Side-chain substitutions in a minibinder against a VRR-NUC domain-containing protein

The target was a VRR-NUC domain-containing protein, possibly represented by just one of its domains.

Target sequence: MQIENDIEKYLVRQIKRIGALCYKFTSPGTRGVPDRIILYQGNVFFVELKRPGGKPRKDQLKIIEKFKEQLIPVFVIDSKQGVDMLIYAMQSGIARVMPDMSHKKE

The starting design was a 64-residue minibinder: MTEAERRRRGREIAAEMSRDFRRFRREGRLTPAVRRGFLTMVTLLAEQYGEEAGEALLAVIEAS

This is the structural model for those sequences.
Amino acid sequence: MQIENDIEKYLVRQIKRIGALCYKFTSPGTRGVPDRIILYQGNVFFVELKRPGGKPRKDQLKIIEKFKEQLIPVFVIDSKQGVDMLIYAMQSGIARVMPDMSHKKE
Amino acid sequence: MTEAERRRRGREIAAEMSRDFRRFRREGRLTPAVRRGFLTMVTLLAEQYGEEAGEALLAVIEAS
Repeated sequence: MQIENDIEKYLVRQIKRIGALCYKFTSPGTRGVPDRIILYQGNVFFVELKRPGGKPRKDQLKIIEKFKEQLIPVFVIDSKQGVDMLIYAMQSGIARVMPDMSHKKE
Repeated sequence: MTEAERRRRGREIAAEMSRDFRRFRREGRLTPAVRRGFLTMVTLLAEQYGEEAGEALLAVIEAS
């Protein structure tokens, strides 16, 4: 079972490896905004990291749903495999249209 | 979080993004698409941390 800190460190390493940028929005003005923002080749991706099996809070779900309605890429990731799938989707250009990445733990 | 603390965090993140922008420019990696992505980050900073943070990053982008 993976610990959230291990997943976070893995994400940052993989983002750096592909030449992308990753920022942490500590205490943003809008409650529930995903706290990881990735910039890759002009595209912006939002990521919320969770412990394995973890679920977004209700305020997070509300913001994530609003982003999905606007076709903004948002990922809820709770494993290193989820990170790998995100990296693949970002490099392939699929990430803009794959909001279901948050359910990859099956 | 206090308004002052949020402004401080916004300044820190803007500084981090500014360093990344300058590095990309120095390394010849600042394509038009990448530049537009940093401009999107200006908007996000302004929305989430206040105009000061967004303006700080924008000033760096426009100084190039």

The site on the target comprised strands bearing Leu21, Tyr23, Ile37, Leu39, Val44 and Phe46, loops including the stretch from Phe25 to Thr30, and a helical segment. The binder met it with two helices. All structures and effects on binding described here were computed rather than measured. Substitutions always refer to the binder, and each variant was built on and compared with the running best, initially the starting design.

1. R6H/M41Y replaced Arg6 in helix 1, which lay against target Gly29, and Met41 in helix 2, which touched target Tyr23 and Ile37. Predicted binding was greatly reduced. No reliable pose emerged; crowding by the tyrosine ring was plausible, but neither substitution was tested alone.

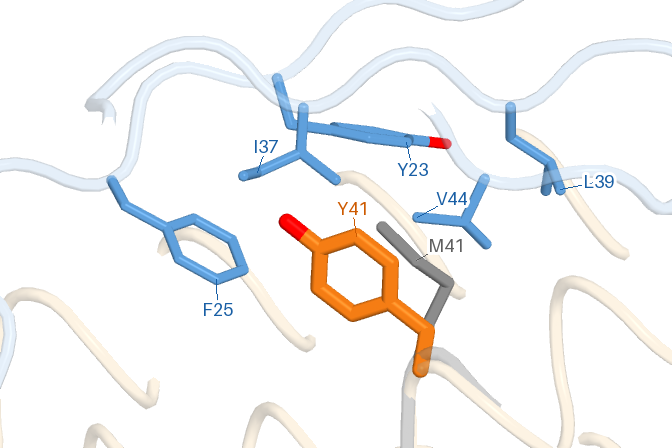
M41Y laid onto the earlier pose near target Tyr23 and Ile37, with the old side chain gray, the new one orange and target residues blue. The close-ups each come from a single predicted structure, whose polar contacts are dashed; only those that persist from model to model count as bonds in the text.

2. R6I/R9Y removed two helix 1 arginines that rested on target Gly29 and Thr26, respectively. Predicted affinity was lower. The binder's placement was uncertain, leaving no contacts to explain the loss.

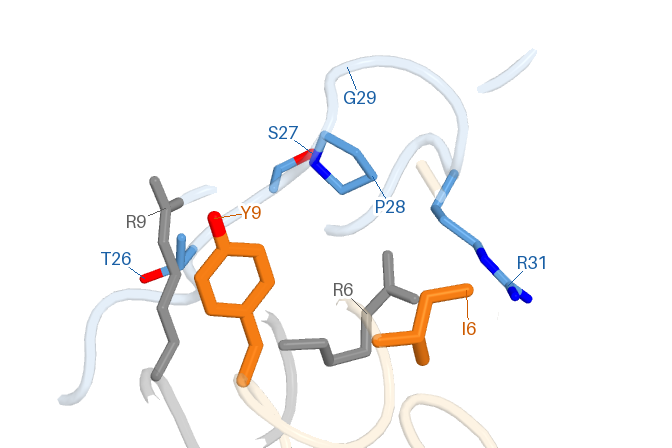
R6I/R9Y beside target Thr26, Ser27, Pro28 and Gly29.

3. R6F/R9L exchanged the same arginines, next to target Gly29 and Thr26, for phenylalanine and leucine. A large predicted loss followed, again without a dependable pose. Two hydrophobic replacements may have been a poor match for a loop rich in polar groups.

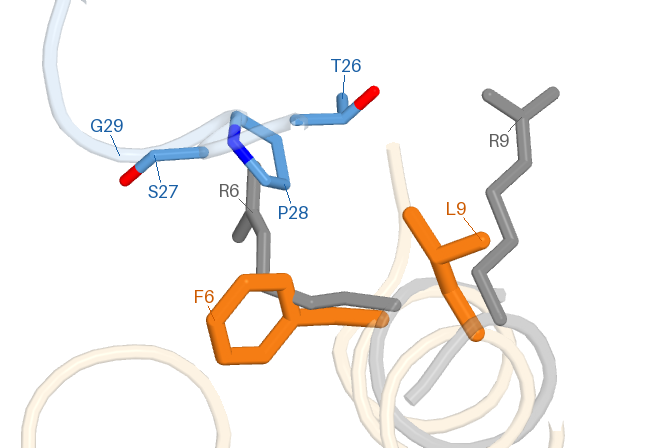
R6F/R9L beside target Thr26 through Gly29.

4. I13V/E16M shortened Ile13, which contacted target Phe25, and removed the charge of Glu16, which contacted target Tyr23. This helix 1 pair sharply reduced predicted binding. The complex was poorly defined, although valine might have covered less of the phenylalanine ring.

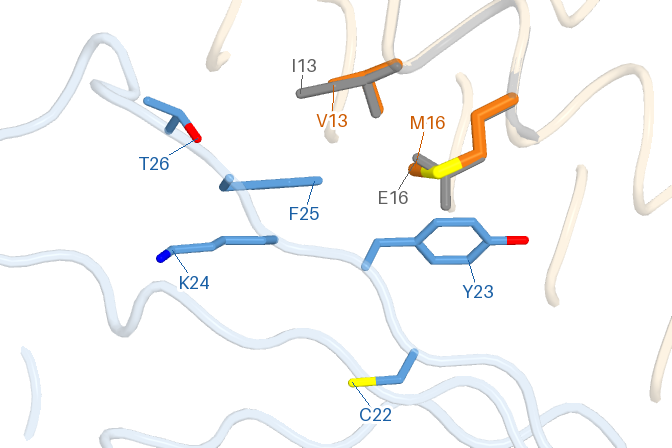
I13V/E16M laid onto the earlier pose, with target Tyr23 and Phe25.

5. M1I/R9L changed the binder's terminal Met1, against target Ser27, and Arg9, against target Thr26. Predicted affinity was much lower, and the pose was unreliable. R9L had now appeared in two large losses, though never alone.

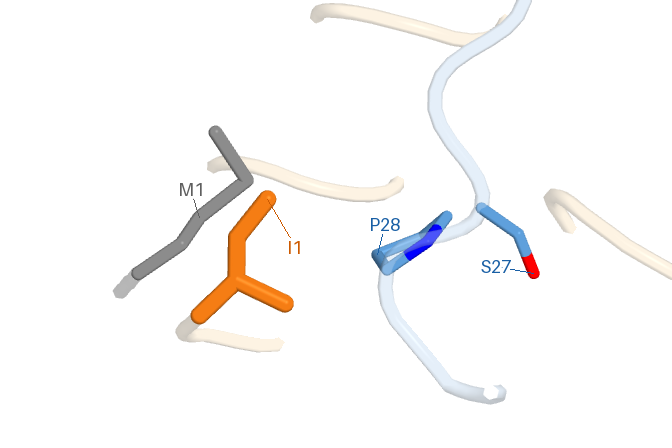
M1I near target Ser27 and Pro28.

6. I13L/V34T moved the branch point of Ile13, beside target Phe25, and introduced a hydroxyl at Val34 in helix 2, beside target Gln41. The result was a large predicted loss. With no trustworthy structure, the two effects could not be separated.

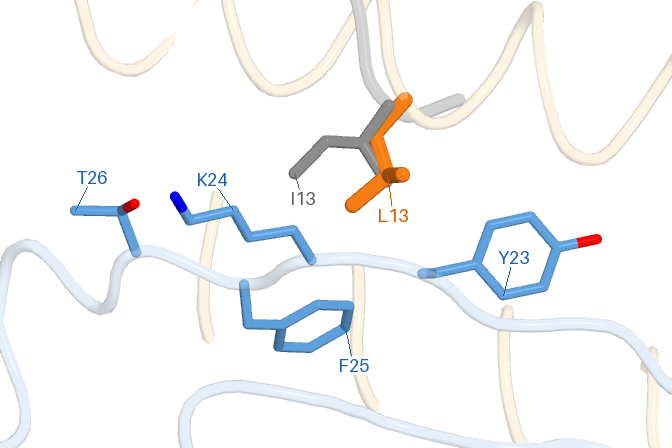
I13L near target Tyr23 and Phe25.

7. E16M/M41F altered two binder residues touching target Tyr23, of which Met41 also reached target Ile37. Predicted binding was strongly reduced, and no clear pose formed. Additional hydrophobic surface around the tyrosine apparently did not ensure a fit.

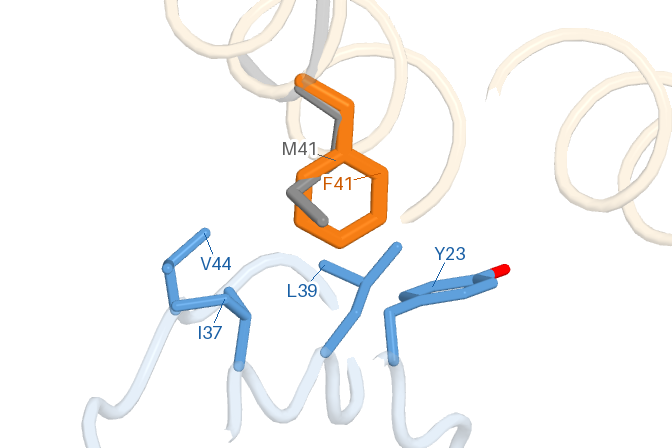
M41F laid onto the earlier pose, with target Tyr23, Ile37, Leu39 and Val44.

8. M17W/V34Q enlarged Met17 in helix 1, which met target Tyr23 and Phe25, and placed an amide at Val34, next to target Gln41. Predicted affinity was far lower. New contacts could not be assigned; the rigid indole may have fitted poorly where flexible methionine had sat.

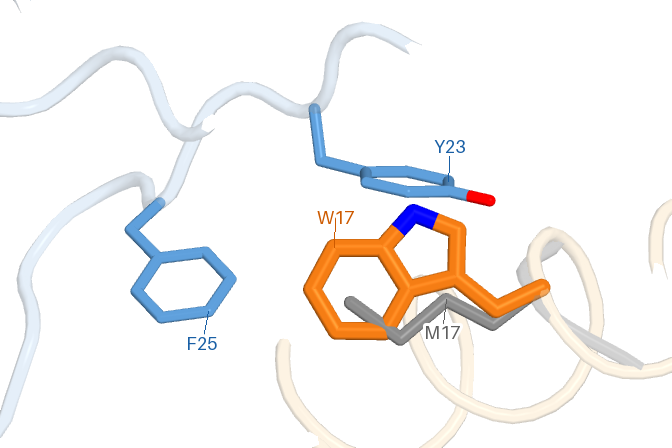
M17W laid onto the earlier pose, with target Tyr23 and Phe25.

9. M17L/R29E replaced Met17, against target Tyr23 and Phe25, and reversed the charge of the binder's loop residue Arg29, which hydrogen-bonded to the backbone of target Gly19. The predicted loss was large and the placement uncertain. Glutamate cannot donate that bond, but leucine's different shape could also have mattered.

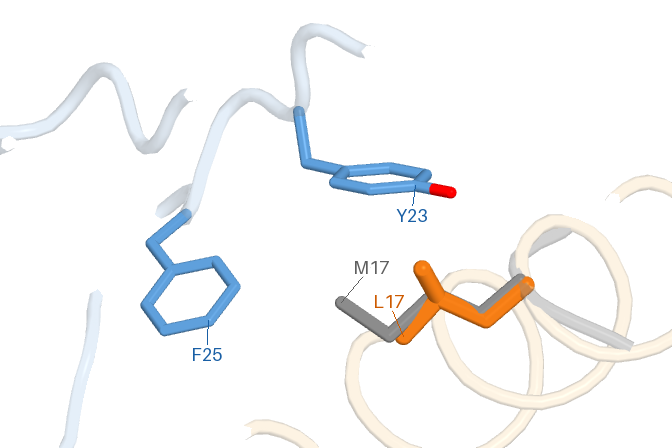
M17L laid onto the earlier pose, with target Tyr23 and Phe25.

10. D20I/M41Q changed Asp20 in helix 1, which touched target Leu21 and hydrogen-bonded to target Tyr23, and Met41, which met target Tyr23 and Ile37. Predicted binding was greatly reduced, with no reliable pose. Removing a hydrogen-bond acceptor and putting an amide against hydrophobic residues were both possible costs.

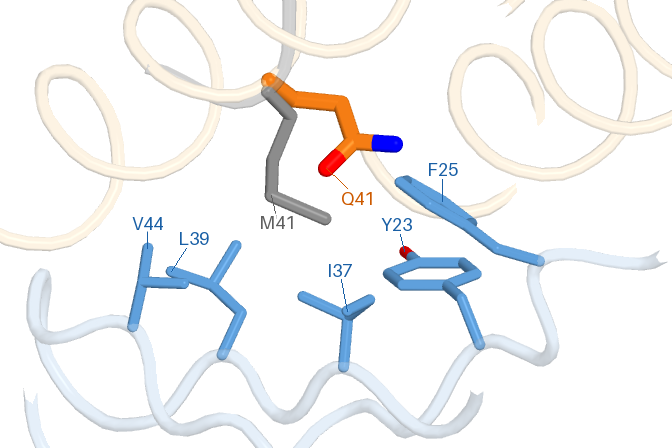
M41Q laid onto the earlier pose, with target Tyr23, Ile37 and Leu39.

11. M41F alone put a ring in place of the methionine contacting target Tyr23 and Ile37. It was sufficient for a large predicted loss. The pose was uncertain, but the outcome suggested little room for an aromatic side chain here. The starting design remained the running best.

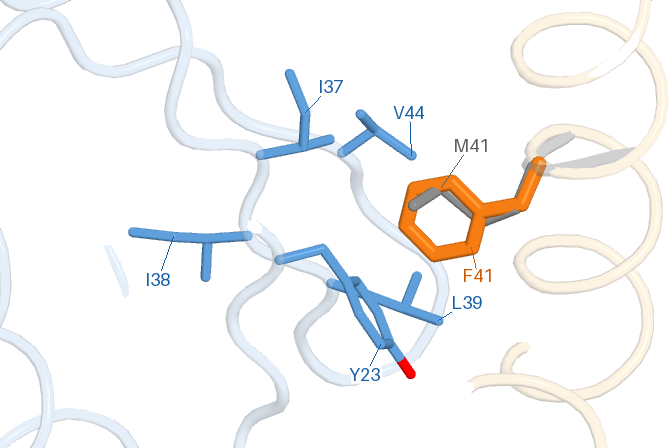
M41F laid onto the earlier pose, with target Tyr23, Ile37, Leu39 and Val44.

12. R9E/I13L reversed the charge of Arg9, against target Thr26, and reshaped Ile13, against target Phe25. Predicted binding was improved, and this variant became the running best. Both new residues kept those partners, while binder Asp20 lost its packing against target Tyr23 and binder Leu45 its contact with target Phe25. These contacts did not explain the gain. I13L had also appeared in variant 6, showing how a pair can obscure one substitution's effect.

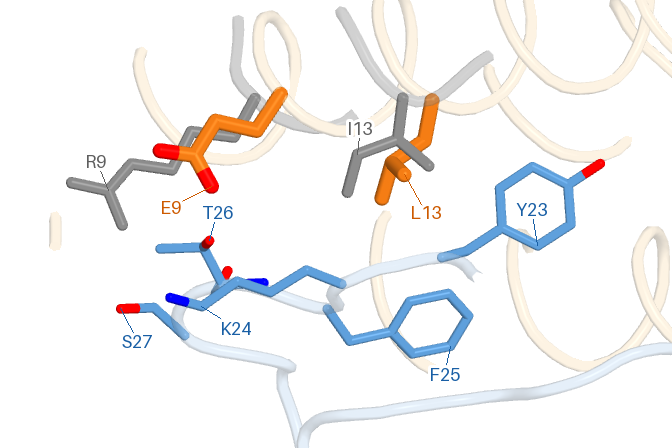
R9E/I13L near target Phe25, Thr26 and Ser27.

13. E9S/F38M shortened Glu9, beside target Thr26, and replaced Phe38 in helix 2, which covered target Leu21 and Leu39. Predicted affinity was much lower. No dependable complex emerged, and losing either the carboxylate or the ring might have been responsible.

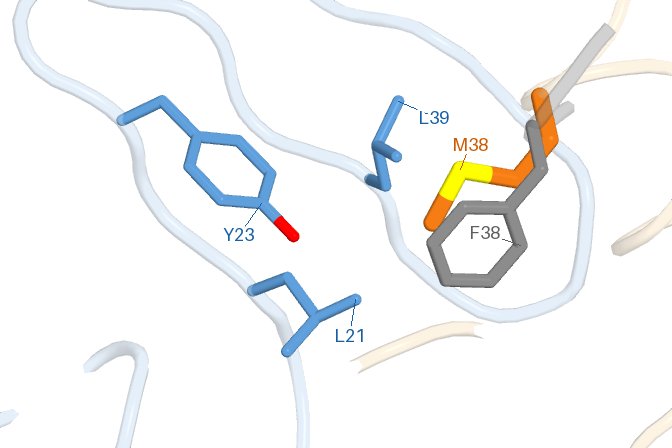
F38M near target Leu21, Tyr23 and Leu39.

14. G37I added a branched side chain at Gly37 in helix 2, which only grazed target Leu39, Gly42 and Val44. A large predicted loss resulted, and the binder could not be placed reliably. Glycine probably let the helix approach the target more closely than isoleucine allowed.

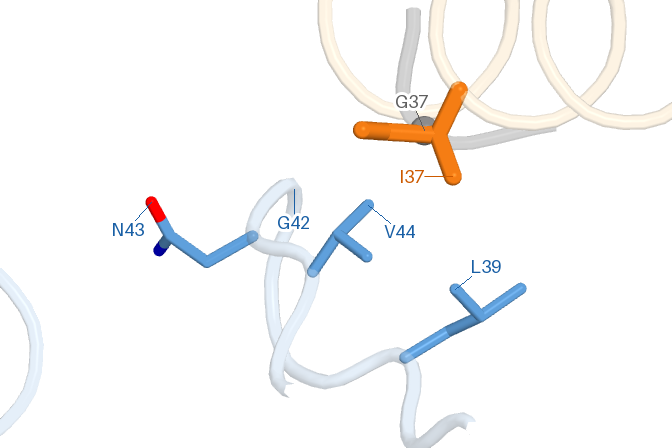
G37I near target Leu39, Gly42 and Val44.

15. M41L exchanged the methionine against target Tyr23 and Ile37 for a shorter, branched residue. It gave a predicted gain and was carried forward. Leu41 only brushed target Tyr23, Ile37, Leu39 and Val44. Elsewhere, binder Glu9 gained a hydrogen bond to target Ser27, and binder Tyr49 packed against that serine and bonded to its backbone. A compact, nonpolar residue may have let the binder settle better against the loop.

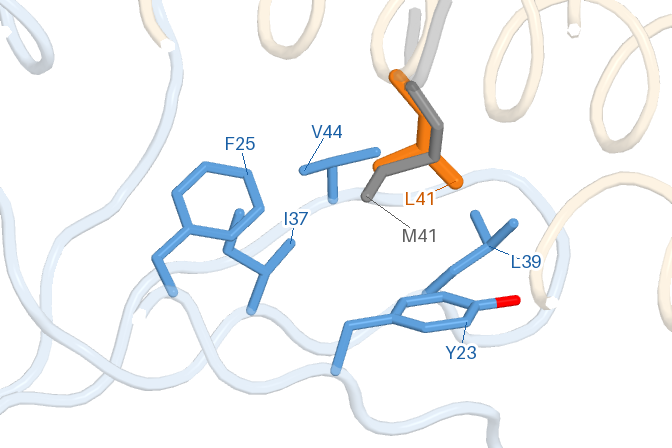
M41L near target Tyr23, Ile37, Leu39 and Val44.

16. Q48W replaced Gln48 in helix 2, which lay against target Phe25 and Pro28 and hydrogen-bonded to target Gly29 and Thr30. Predicted binding was reduced. Trp48 touched target Phe25, Thr30, Val33 and Phe67, and binder Leu13 reached target Tyr23. However, the glutamine's hydrogen bonds vanished, as did the bond from binder Tyr49 to the target Ser27 backbone. The added packing apparently failed to compensate.

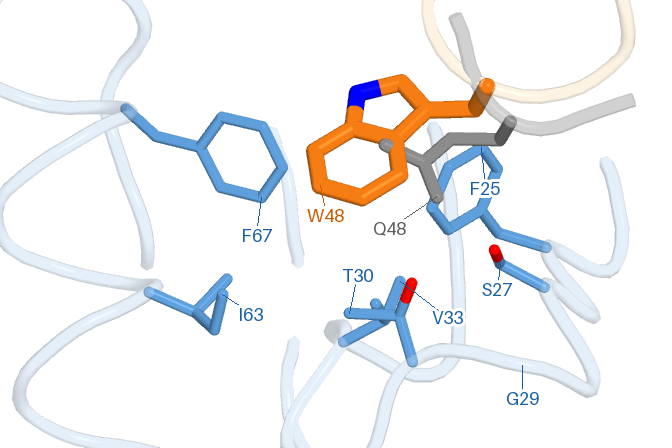
Q48W near target Phe25, Thr30, Val33 and Phe67.

17. E9K reversed the charge of Glu9, which by then rested on target Thr26 and hydrogen-bonded to its backbone and to both backbone and side chain of target Ser27. Predicted affinity was far lower. Lys9 made no persistent contact, binder Tyr49 lost its hold on target Ser27, and binder Leu44 left target Phe67. The loop likely favored an acceptor here, which lysine could not supply.

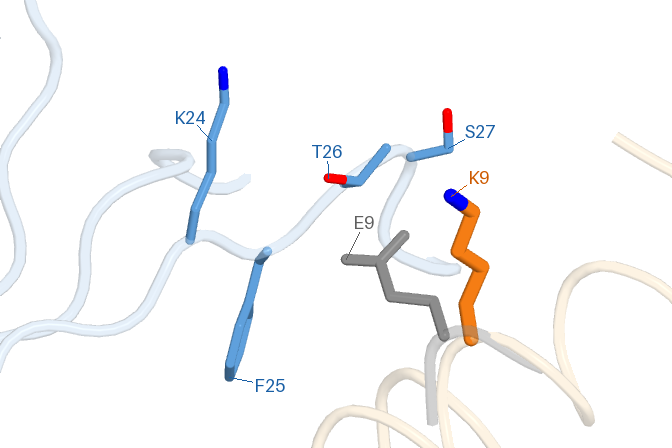
E9K near target Lys24, Thr26 and Ser27.

18. E16V/Q48H changed Glu16, against target Tyr23, and Gln48, the hydrogen-bonding partner of target Gly29 and Thr30. The predicted loss was large, with no well-defined pose. Histidine may not have reproduced glutamine's bonding geometry, and valine generally suits helices less well than glutamate.

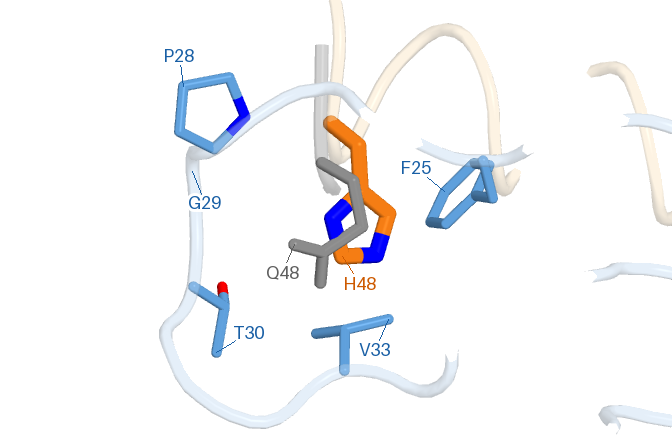
Q48H near target Pro28, Gly29 and Thr30.

19. F24Y/T43R added a hydroxyl to Phe24 in helix 1, which touched target Leu21, and replaced Thr43 in helix 2, which had no lasting target contact. Predicted affinity was higher, and both substitutions were kept. Tyr24 retained the Leu21 contact and hydrogen-bonded to the target Gly19 backbone, while Arg43 bonded to target Gln70. Either new bond, or both, could have contributed.

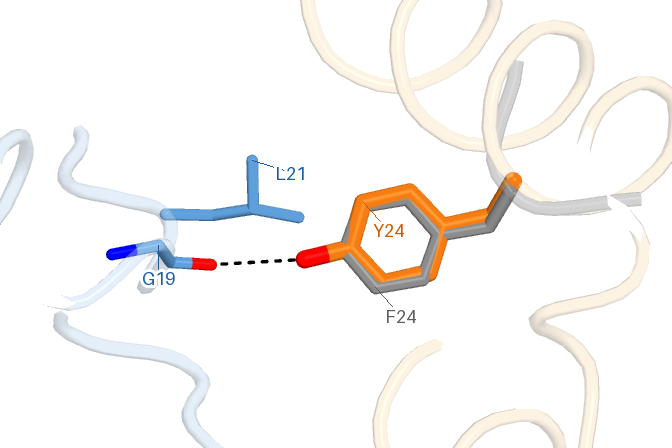
F24Y near target Gly19 and Leu21.

Variant 19 was the overall best, carrying R9E/I13L/F24Y/M41L/T43R. Its predicted binding was greatly improved over the start, and its interface was modelled with confidence.

Final sequence: MTEAERRREGRELAAEMSRDFRRYRREGRLTPAVRRGFLTLVRLLAEQYGEEAGEALLAVIEAS

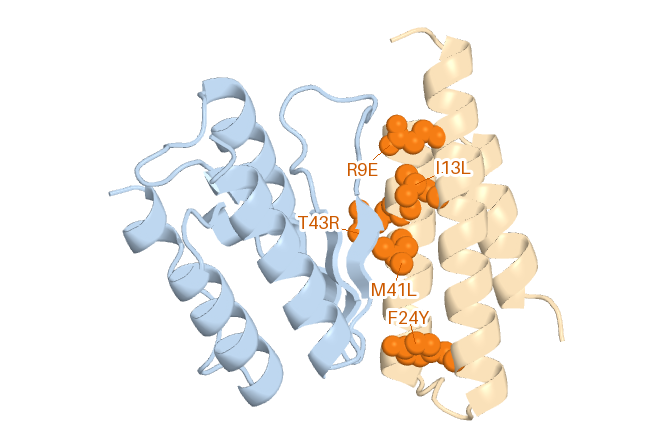
The whole final complex, with the target pale blue, the binder pale orange and side chains differing from the start as orange spheres.

The predictions favored closely fitted hydrophobic packing over the target's strands and Phe25. Binder Leu13, Leu44 and Tyr49 surrounded target Phe25, binder Met17 and Leu41 met target Tyr23, and binder Phe38 covered target Leu21 and Leu39. Binder Glu16 and Asp20 also flanked Tyr23, the latter with a hydrogen bond. Single substitutions supported leucine over methionine or phenylalanine at binder position 41, and glycine over isoleucine at 37.

Along the target loop from Thr26 to Thr30, the predictions favored hydrogen-bonding partners, particularly binder Glu9 and Gln48, accompanied by Arg6 and Tyr49. Binder Tyr24 and Arg43 added polar contacts elsewhere, although their benefit was seen only as a pair. The choices to avoid were bulk at binder position 37, an aromatic ring at 41, lysine at 9, and trading the hydrogen bonds of Gln48 for a larger hydrophobic surface.